# Nanobody design against a PadR family transcription regulator

Target, a Bacillota protein containing a PadR N-terminal domain: MDEKLIKTYVPMTETAFYILLSLMQPRHGYAITDNVKKMTKNRIVLGPGTIYGSLSKMKKDQLVAIIQEEKNRKIYQITELGKQVLRMEKSRIEELYTNSREASQHDEEGI

Starting nanobody: QVQLVESGGGLVQPGRSLRLSCAASGYDLSYAHVAWYRQAPGKQRELVASIGYSGRTKYADSVKGRFTISRDNGKNTVYLQMNSLKPEDTAVYYCNVRVDNYWGQGTQVTVSS

Modelled complex:
Amino acid sequence: MDEKLIKTYVPMTETAFYILLSLMQPRHGYAITDNVKKMTKNRIVLGPGTIYGSLSKMKKDQLVAIIQEEKNRKIYQITELGKQVLRMEKSRIEELYTNSREASQHDEEGI
Amino acid sequence: QVQLVESGGGLVQPGRSLRLSCAASGYDLSYAHVAWYRQAPGKQRELVASIGYSGRTKYADSVKGRFTISRDNGKNTVYLQMNSLKPEDTAVYYCNVRVDNYWGQGTQVTVSS
């Protein structure tokens, strides 16, 4: 794995994380907004500028790809490289949570 | 497309050593949480050792001081070095990646006179 890519995306923003998750299925930009809103129960509502700025950056870094283009609509999907980066981020988050629980267990007798 | 393949099992006498390997394809084991589990006939699968995102290791009490888990990112492989093997270590050993919960097919370890 490219170490520069890891430093850029592990950790990644919460916005990037949910965009990549949404692209486990092929989606256009509006569908990504809807999916992120649904997954976060309206906590995260992404504007067009944020969506397309994030997609442009992740496409340049080869984490997502355009798999279909019709008129003014591009359909994106996560790449295999994007999945590997996402898995590393998931592993980082899992360690953070585990360490937090162990610290609480020591301090509060395992609450 | 993700595949974990365990190897290095076999029949050995008590007190001997084995090194198990878990090689991955379609999954980068760098920074992954990888664990070795074992299952003896008629028993529940149990955690043996794990290595985490930062390389922090954990061991079951029954294997501490005898088993060592390690990771070689260059080979995309996790190892379990098993020293001072005992008959009670006899089991099928499985490699597991916690994120997305992938498992290998297992490798048999038999410790017997």

Residues are numbered sequentially along each chain, without an antibody numbering scheme. The site was mostly helical, running from the target's Gln84 to Glu102, with its Val10 alongside. The nanobody's CDR1 lay against Gln84, Arg87 and Met88, CDR2 reached from Val10 and Ser91 to Glu102, and CDR3 met Arg87, Lys90, Ser91 and Glu94.

All structures and binding effects here were computed from modelled interfaces, and none was measured. Each trial mutated the parent, meaning the best design up to that point, and was compared with it.

## The three loops along the helix

Trial 1 changed the nanobody's Tyr31 to Pro and Tyr53 to Phe. Tyr31 had rested on the target's Met88 and made a backbone hydrogen bond to Ser91, while Tyr53 lay against the target's Val10, Ser91, Arg92 and Glu95. The result was a large predicted loss, with no reliable placement of the nanobody. Proline removes a ring and constrains the backbone, which may have disturbed CDR1, but the mutations were not separated.

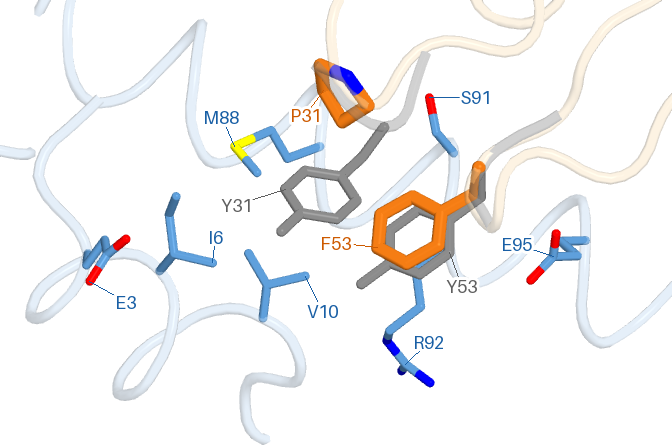
Tyr31 to Pro and Tyr53 to Phe near the target's Val10, Met88, Ser91 and Glu95, with old side chains gray, new ones orange and target residues blue. In every panel, a dashed line is a polar contact in that particular model; only those that persist from model to model count as bonds in the text.

Trial 2 paired Ala32 to Leu with Tyr53 to Phe. Ala32 had only grazed the target's Ser91, and Tyr53 sat between its Val10 and the helix. A predicted gain made this the new parent. Leu32 reached the target's Arg87 and Met88, and Phe53 kept the tyrosine's contacts, although the nanobody's Gly26 lost its backbone hydrogen bonds. Added nonpolar contact or the removal of a hydroxyl could have helped, and neither mutation could be credited alone.

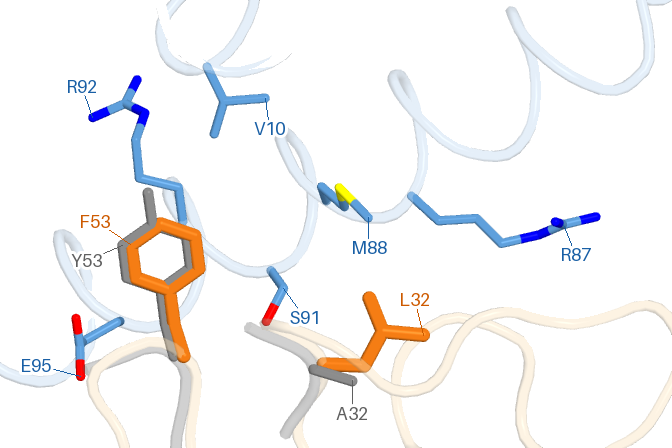
Ala32 to Leu and Tyr53 to Phe, with the target's Val10, Arg87, Met88 and Arg92.

Trial 3 changed Tyr27 to Val and Asp100 to Trp. Both old residues touched the target's Arg87, Tyr27 by packing and Asp100 through a salt bridge. The predicted loss was large, and the binding mode became uncertain. Removing a ring and a complementary charge together probably left that arginine poorly matched.

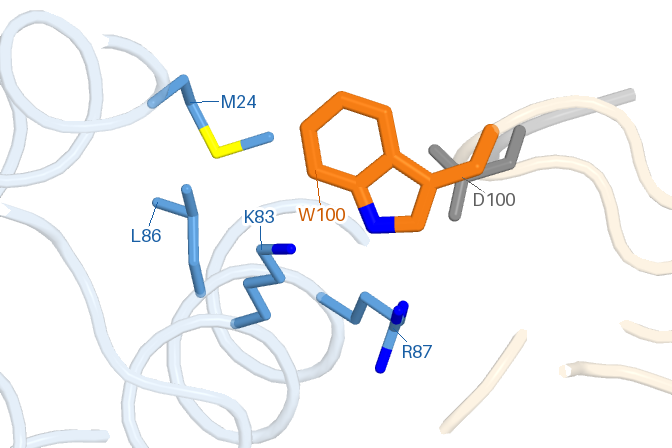
Asp100 to Trp near the target's Lys83, Leu86 and Arg87.

Trial 4 introduced Leu32 to Lys and Val99 to Glu. Leu32 had lain against the target's Arg87 and Met88, and Val99 against its Arg87 and Lys90. This gave a large predicted loss and no dependable pose. Although those target residues include positive charges, their side chains have long hydrocarbon stretches, which may have suited nonpolar partners better. Lys32 could also have repelled Arg87.

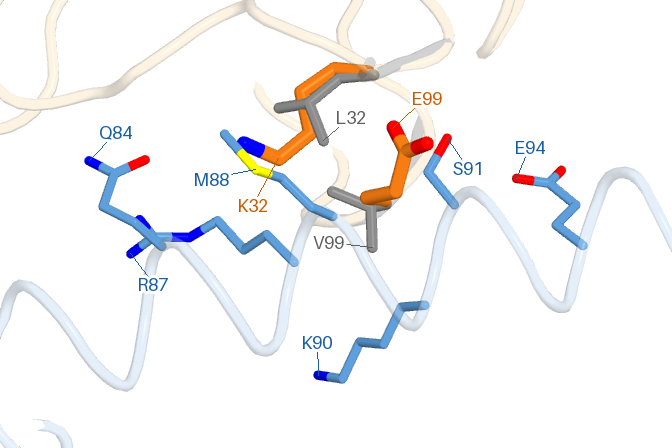
Leu32 to Lys and Val99 to Glu, laid onto the parent's pose beside the target's Arg87, Met88 and Lys90.

## The Val10 patch and its neighbors

Trial 5 changed Tyr31 to Ile and Phe53 to Asp. In this parent, Tyr31 touched the target's Ile6, Met88 and Ser91, and Phe53 covered its Val10, Ser91, Arg92 and Glu95. A large predicted loss followed, with no convincing model of the complex. Both rings were gone, and aspartate plausibly fitted badly between a valine and another acid.

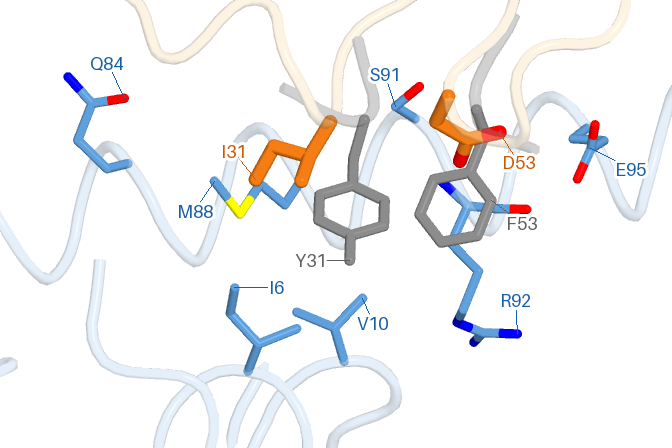
Tyr31 to Ile and Phe53 to Asp, laid onto the parent's pose near the target's Ile6, Val10, Met88 and Glu95.

Trial 6 made a single mutation, Phe53 to Leu, replacing the ring that spanned the target's Val10, Ser91, Arg92 and Glu95. It produced a large predicted loss. Leu53 retained only Arg92, and the nanobody's neighboring Ser54 lost its backbone hydrogen bond to the target's Glu95. Hydrophobicity alone seemed insufficient here, and the patch probably needed the breadth of an aromatic ring.

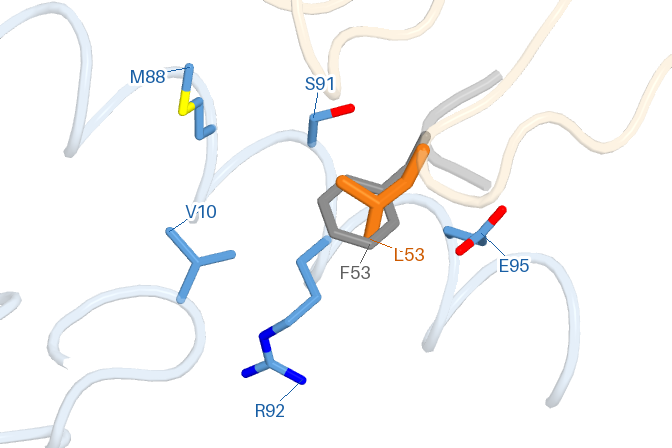
Phe53 to Leu, with the target's Val10, Ser91, Arg92 and Glu95.

## Around Gln84 and Arg87

Trial 7 changed Gly26 to Met, at a CDR1 position with no stable target contact in the parent. Predicted binding was essentially unchanged, and the parent was kept. The methionine found no partner either, which likely explained its lack of effect. Elsewhere, a salt bridge appeared between the nanobody's Arg56 and the target's Glu102.

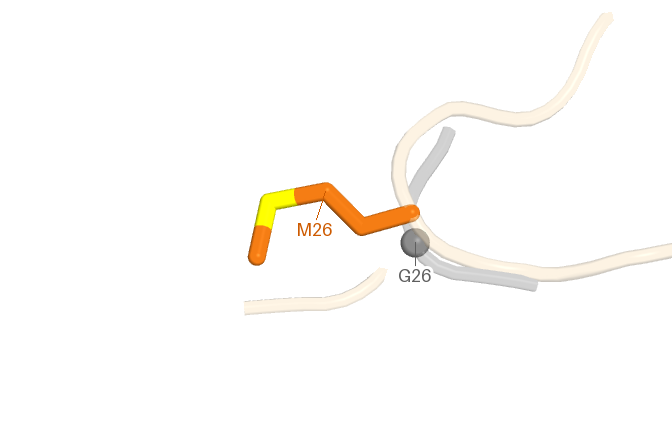
Gly26 to Met, with no target residue close enough to be drawn.

Trial 8 changed Asp100 to Gly in CDR3, where the aspartate had paired with the target's Arg87. The outcome was a predicted loss. Gly100 made no lasting contact, and the Arg56 salt bridge, which appeared again, did not make up the difference. The missing charge pair was a likely cause, though glycine could also have loosened the loop.

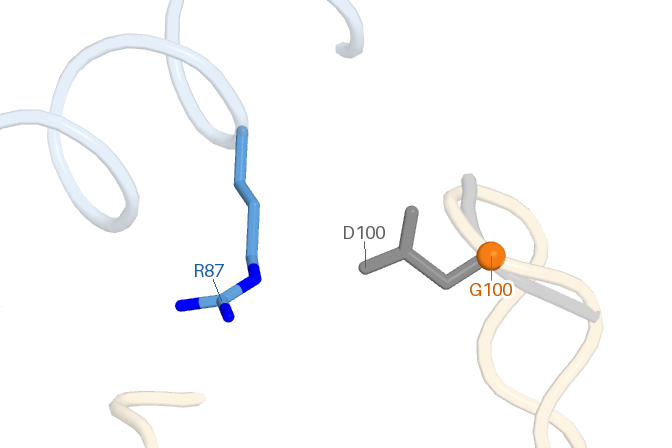
Asp100 to Gly beside the target's Arg87.

Trial 9 changed Asp28 to Ile in CDR1. The aspartate had lain against the target's Gln84 and Met88, with a backbone hydrogen bond to Gln84. This brought a predicted gain, and the variant became the parent. Ile28 packed against the target's Met1 and Gln84 without that hydrogen bond, suggesting that this methionine-flanked spot preferred a nonpolar side chain to a charge. The Arg56 salt bridge also formed, but it had already accompanied variants that gained nothing.

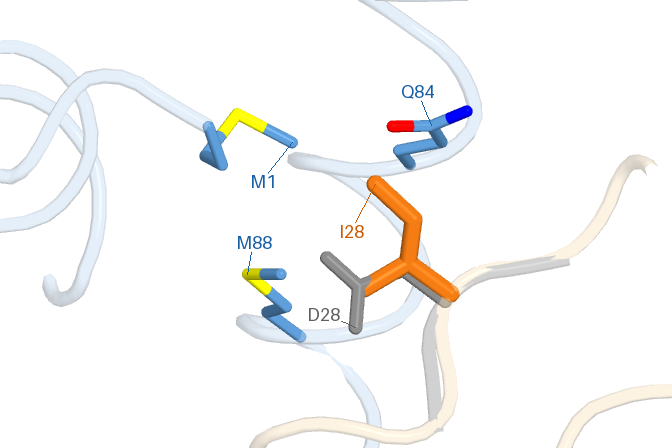
Asp28 to Ile among the target's Met1, Gln84 and Met88.

## CDR2 and the target's C-terminal end

Trial 10 combined Gly52 to Phe with Tyr59 to Phe. Gly52 had just brushed the target's Glu95, and Tyr59 had no consistent contact. The pair gave a predicted gain and was carried forward. Phe52 took over the packing against Glu95 from Phe53, while Phe59 only skimmed the target's Ile111. The nanobody's His33 gained packing and a hydrogen bond with the target's Glu94, and its Arg98 stopped packing there. Filling the space beside Glu95 was a plausible explanation, but neither mutation was tested alone.

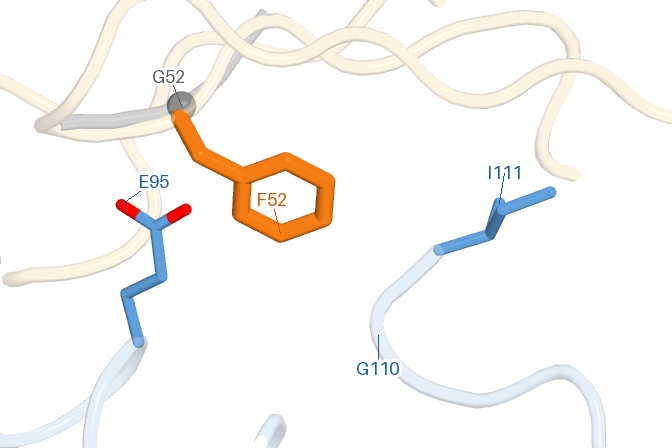
Gly52 to Phe near the target's Glu95, Gly110 and Ile111.

## The Met88 surface and its flanking contacts

Trial 11 changed Leu32 to Phe, where the leucine sat against the target's Arg87 and Met88. The model predicted a large loss. Phe32 touched the same residues, and Phe52 picked up the target's Thr98, but the nanobody's Tyr27 lost its packing on Arg87 and Ile28 its packing on Gln84. The ring was probably too bulky and displaced the adjoining part of CDR1.

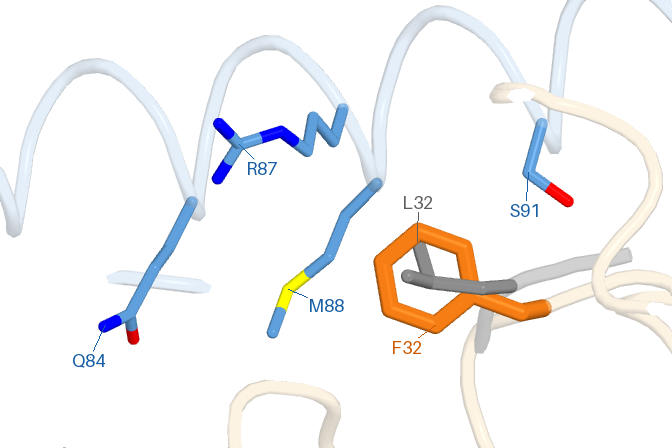
Leu32 to Phe, with the target's Gln84, Arg87, Met88 and Ser91.

Trial 12 changed Asp100 to Ala, at the salt bridge to the target's Arg87. A predicted loss resulted, and Ala100 made only marginal contact with the arginine. Since alanine is less flexible than glycine and fared similarly, the missing carboxylate looked like the better explanation for both.

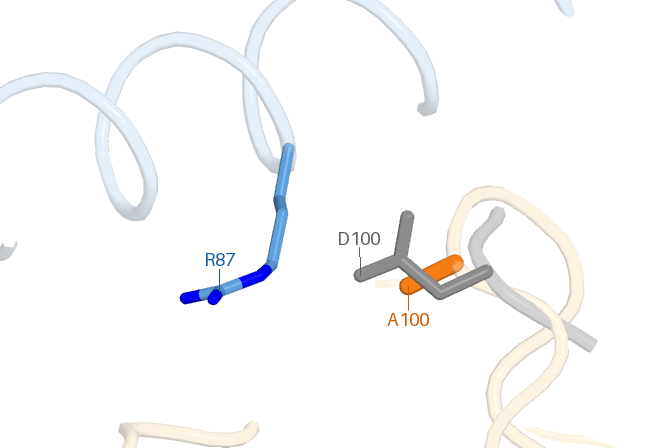
Asp100 to Ala beside the target's Arg87.

Trial 13 changed Tyr31 to Pro and Lys58 to Pro. Tyr31 had been hydrogen-bonded to the target's Glu3 and packed against its Ile6 and Met88. Lys58 had formed a salt bridge with the target's Glu102 and leaned on its Ile111. Together they gave a predicted loss. Pro31 kept only Met88, and Pro58 had no steady partner, although Phe52 reached the target's Thr98. Either set of lost contacts, or backbone strain from proline, could have been responsible.

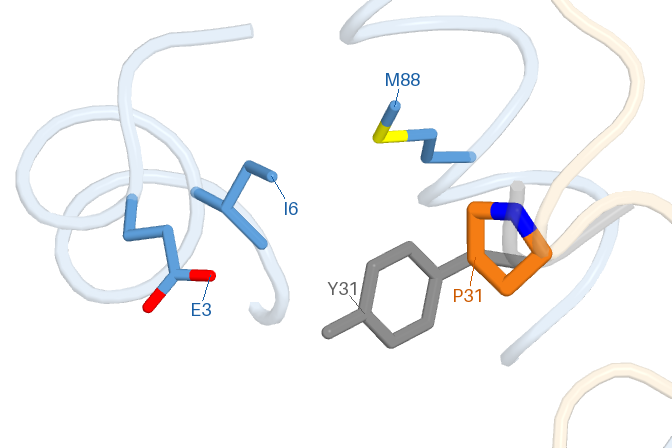
Tyr31 to Pro near the target's Glu3, Ile6 and Met88.

Trial 14 paired Tyr31 to Ile with Ser50 to Leu. Tyr31 had linked the target's Glu3, Ile6 and Met88, while Ser50 had scarcely touched its Ile111. The predicted loss was large, and no trustworthy pose emerged. Isoleucine lacks tyrosine's reach and hydroxyl, and leucine may have crowded the base of CDR2, but their effects could not be told apart.

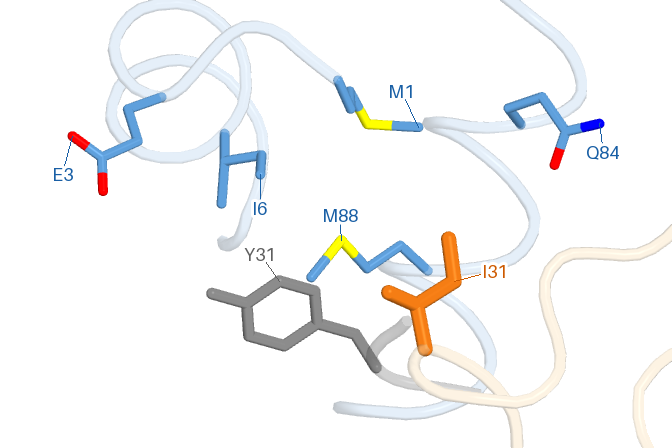
Tyr31 to Ile near the target's Glu3, Ile6 and Met88.

Trial 15 changed Ile28 to Leu, at the contact with the target's Met1 and Gln84. The prediction hardly moved, so Ile28 stayed. Leu28 kept both contacts and restored the backbone hydrogen bond to Gln84. Nonpolar character seemed to matter more here than the exact branching.

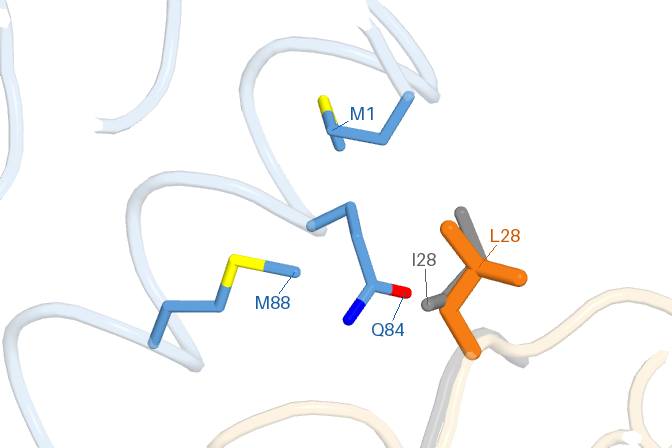
Ile28 to Leu among the target's Met1, Gln84 and Met88.

Trial 16 reverted Leu32 to Ala, shortening the side chain that lay on the target's Arg87 and Met88. There was no clear predicted gain or loss, and the parent was retained. Ala32 only grazed the target's Ser91, and the interface rearranged. The nanobody's Gly26 and Tyr31 regained backbone hydrogen bonds to Arg87 and Ser91 respectively, and Ile28 reached Met88. Meanwhile Tyr31 lost its bond to Glu3, Val99 its packing on Arg87, and Asp100 its salt bridge. These changes may have offset each other, and they cautioned against crediting trial 2 to leucine alone.

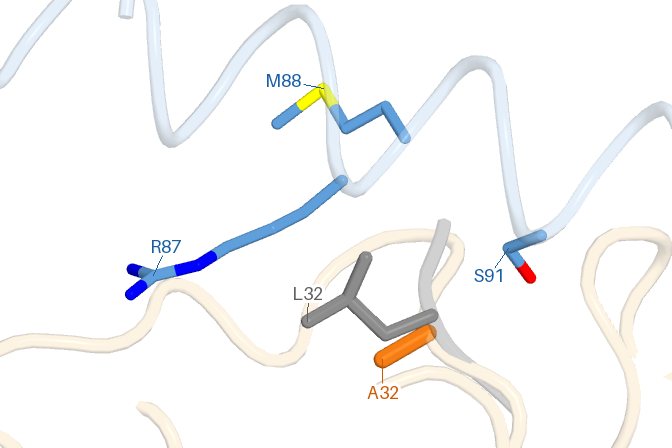
Leu32 to Ala, with the target's Arg87, Met88 and Ser91.

## The interface as a whole

The best design came from trial 10. It carried Asp28 to Ile, Ala32 to Leu, Gly52 to Phe, Tyr53 to Phe and Tyr59 to Phe, and showed a large predicted gain over the start, with a confidently modelled interface.

Final nanobody: QVQLVESGGGLVQPGRSLRLSCAASGYILSYLHVAWYRQAPGKQRELVASIFFSGRTKFADSVKGRFTISRDNGKNTVYLQMNSLKPEDTAVYYCNVRVDNYWGQGTQVTVSS

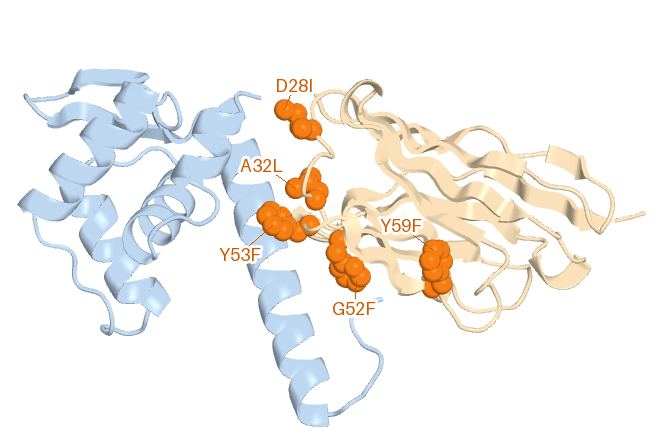
The whole final complex, with the target pale blue, the nanobody pale orange and the side chains that differ from the start as orange spheres.

The predictions favored nonpolar packing along the target's helix, supported by complementary charges. On the nanobody, the clearest preferences were an aromatic ring at 53 over the target's Val10, Ser91 and Arg92, Ile or Leu at 28 beside its Met1 and Gln84, and Asp100 facing its Arg87. Position 32 accepted Ala or Leu, and Met at 26 added nothing.

Paired mutations gave weaker support for adding Phe52 against the target's Glu95 and for keeping Tyr31 on its Glu3, Ile6 and Met88, Tyr27 and Val99 by its Arg87, and Lys58 by its Glu102. The predictions argued against a bulky ring at 32, losing the ring at 53, removing the acid at 100, and placing charges at 32 and 99 together.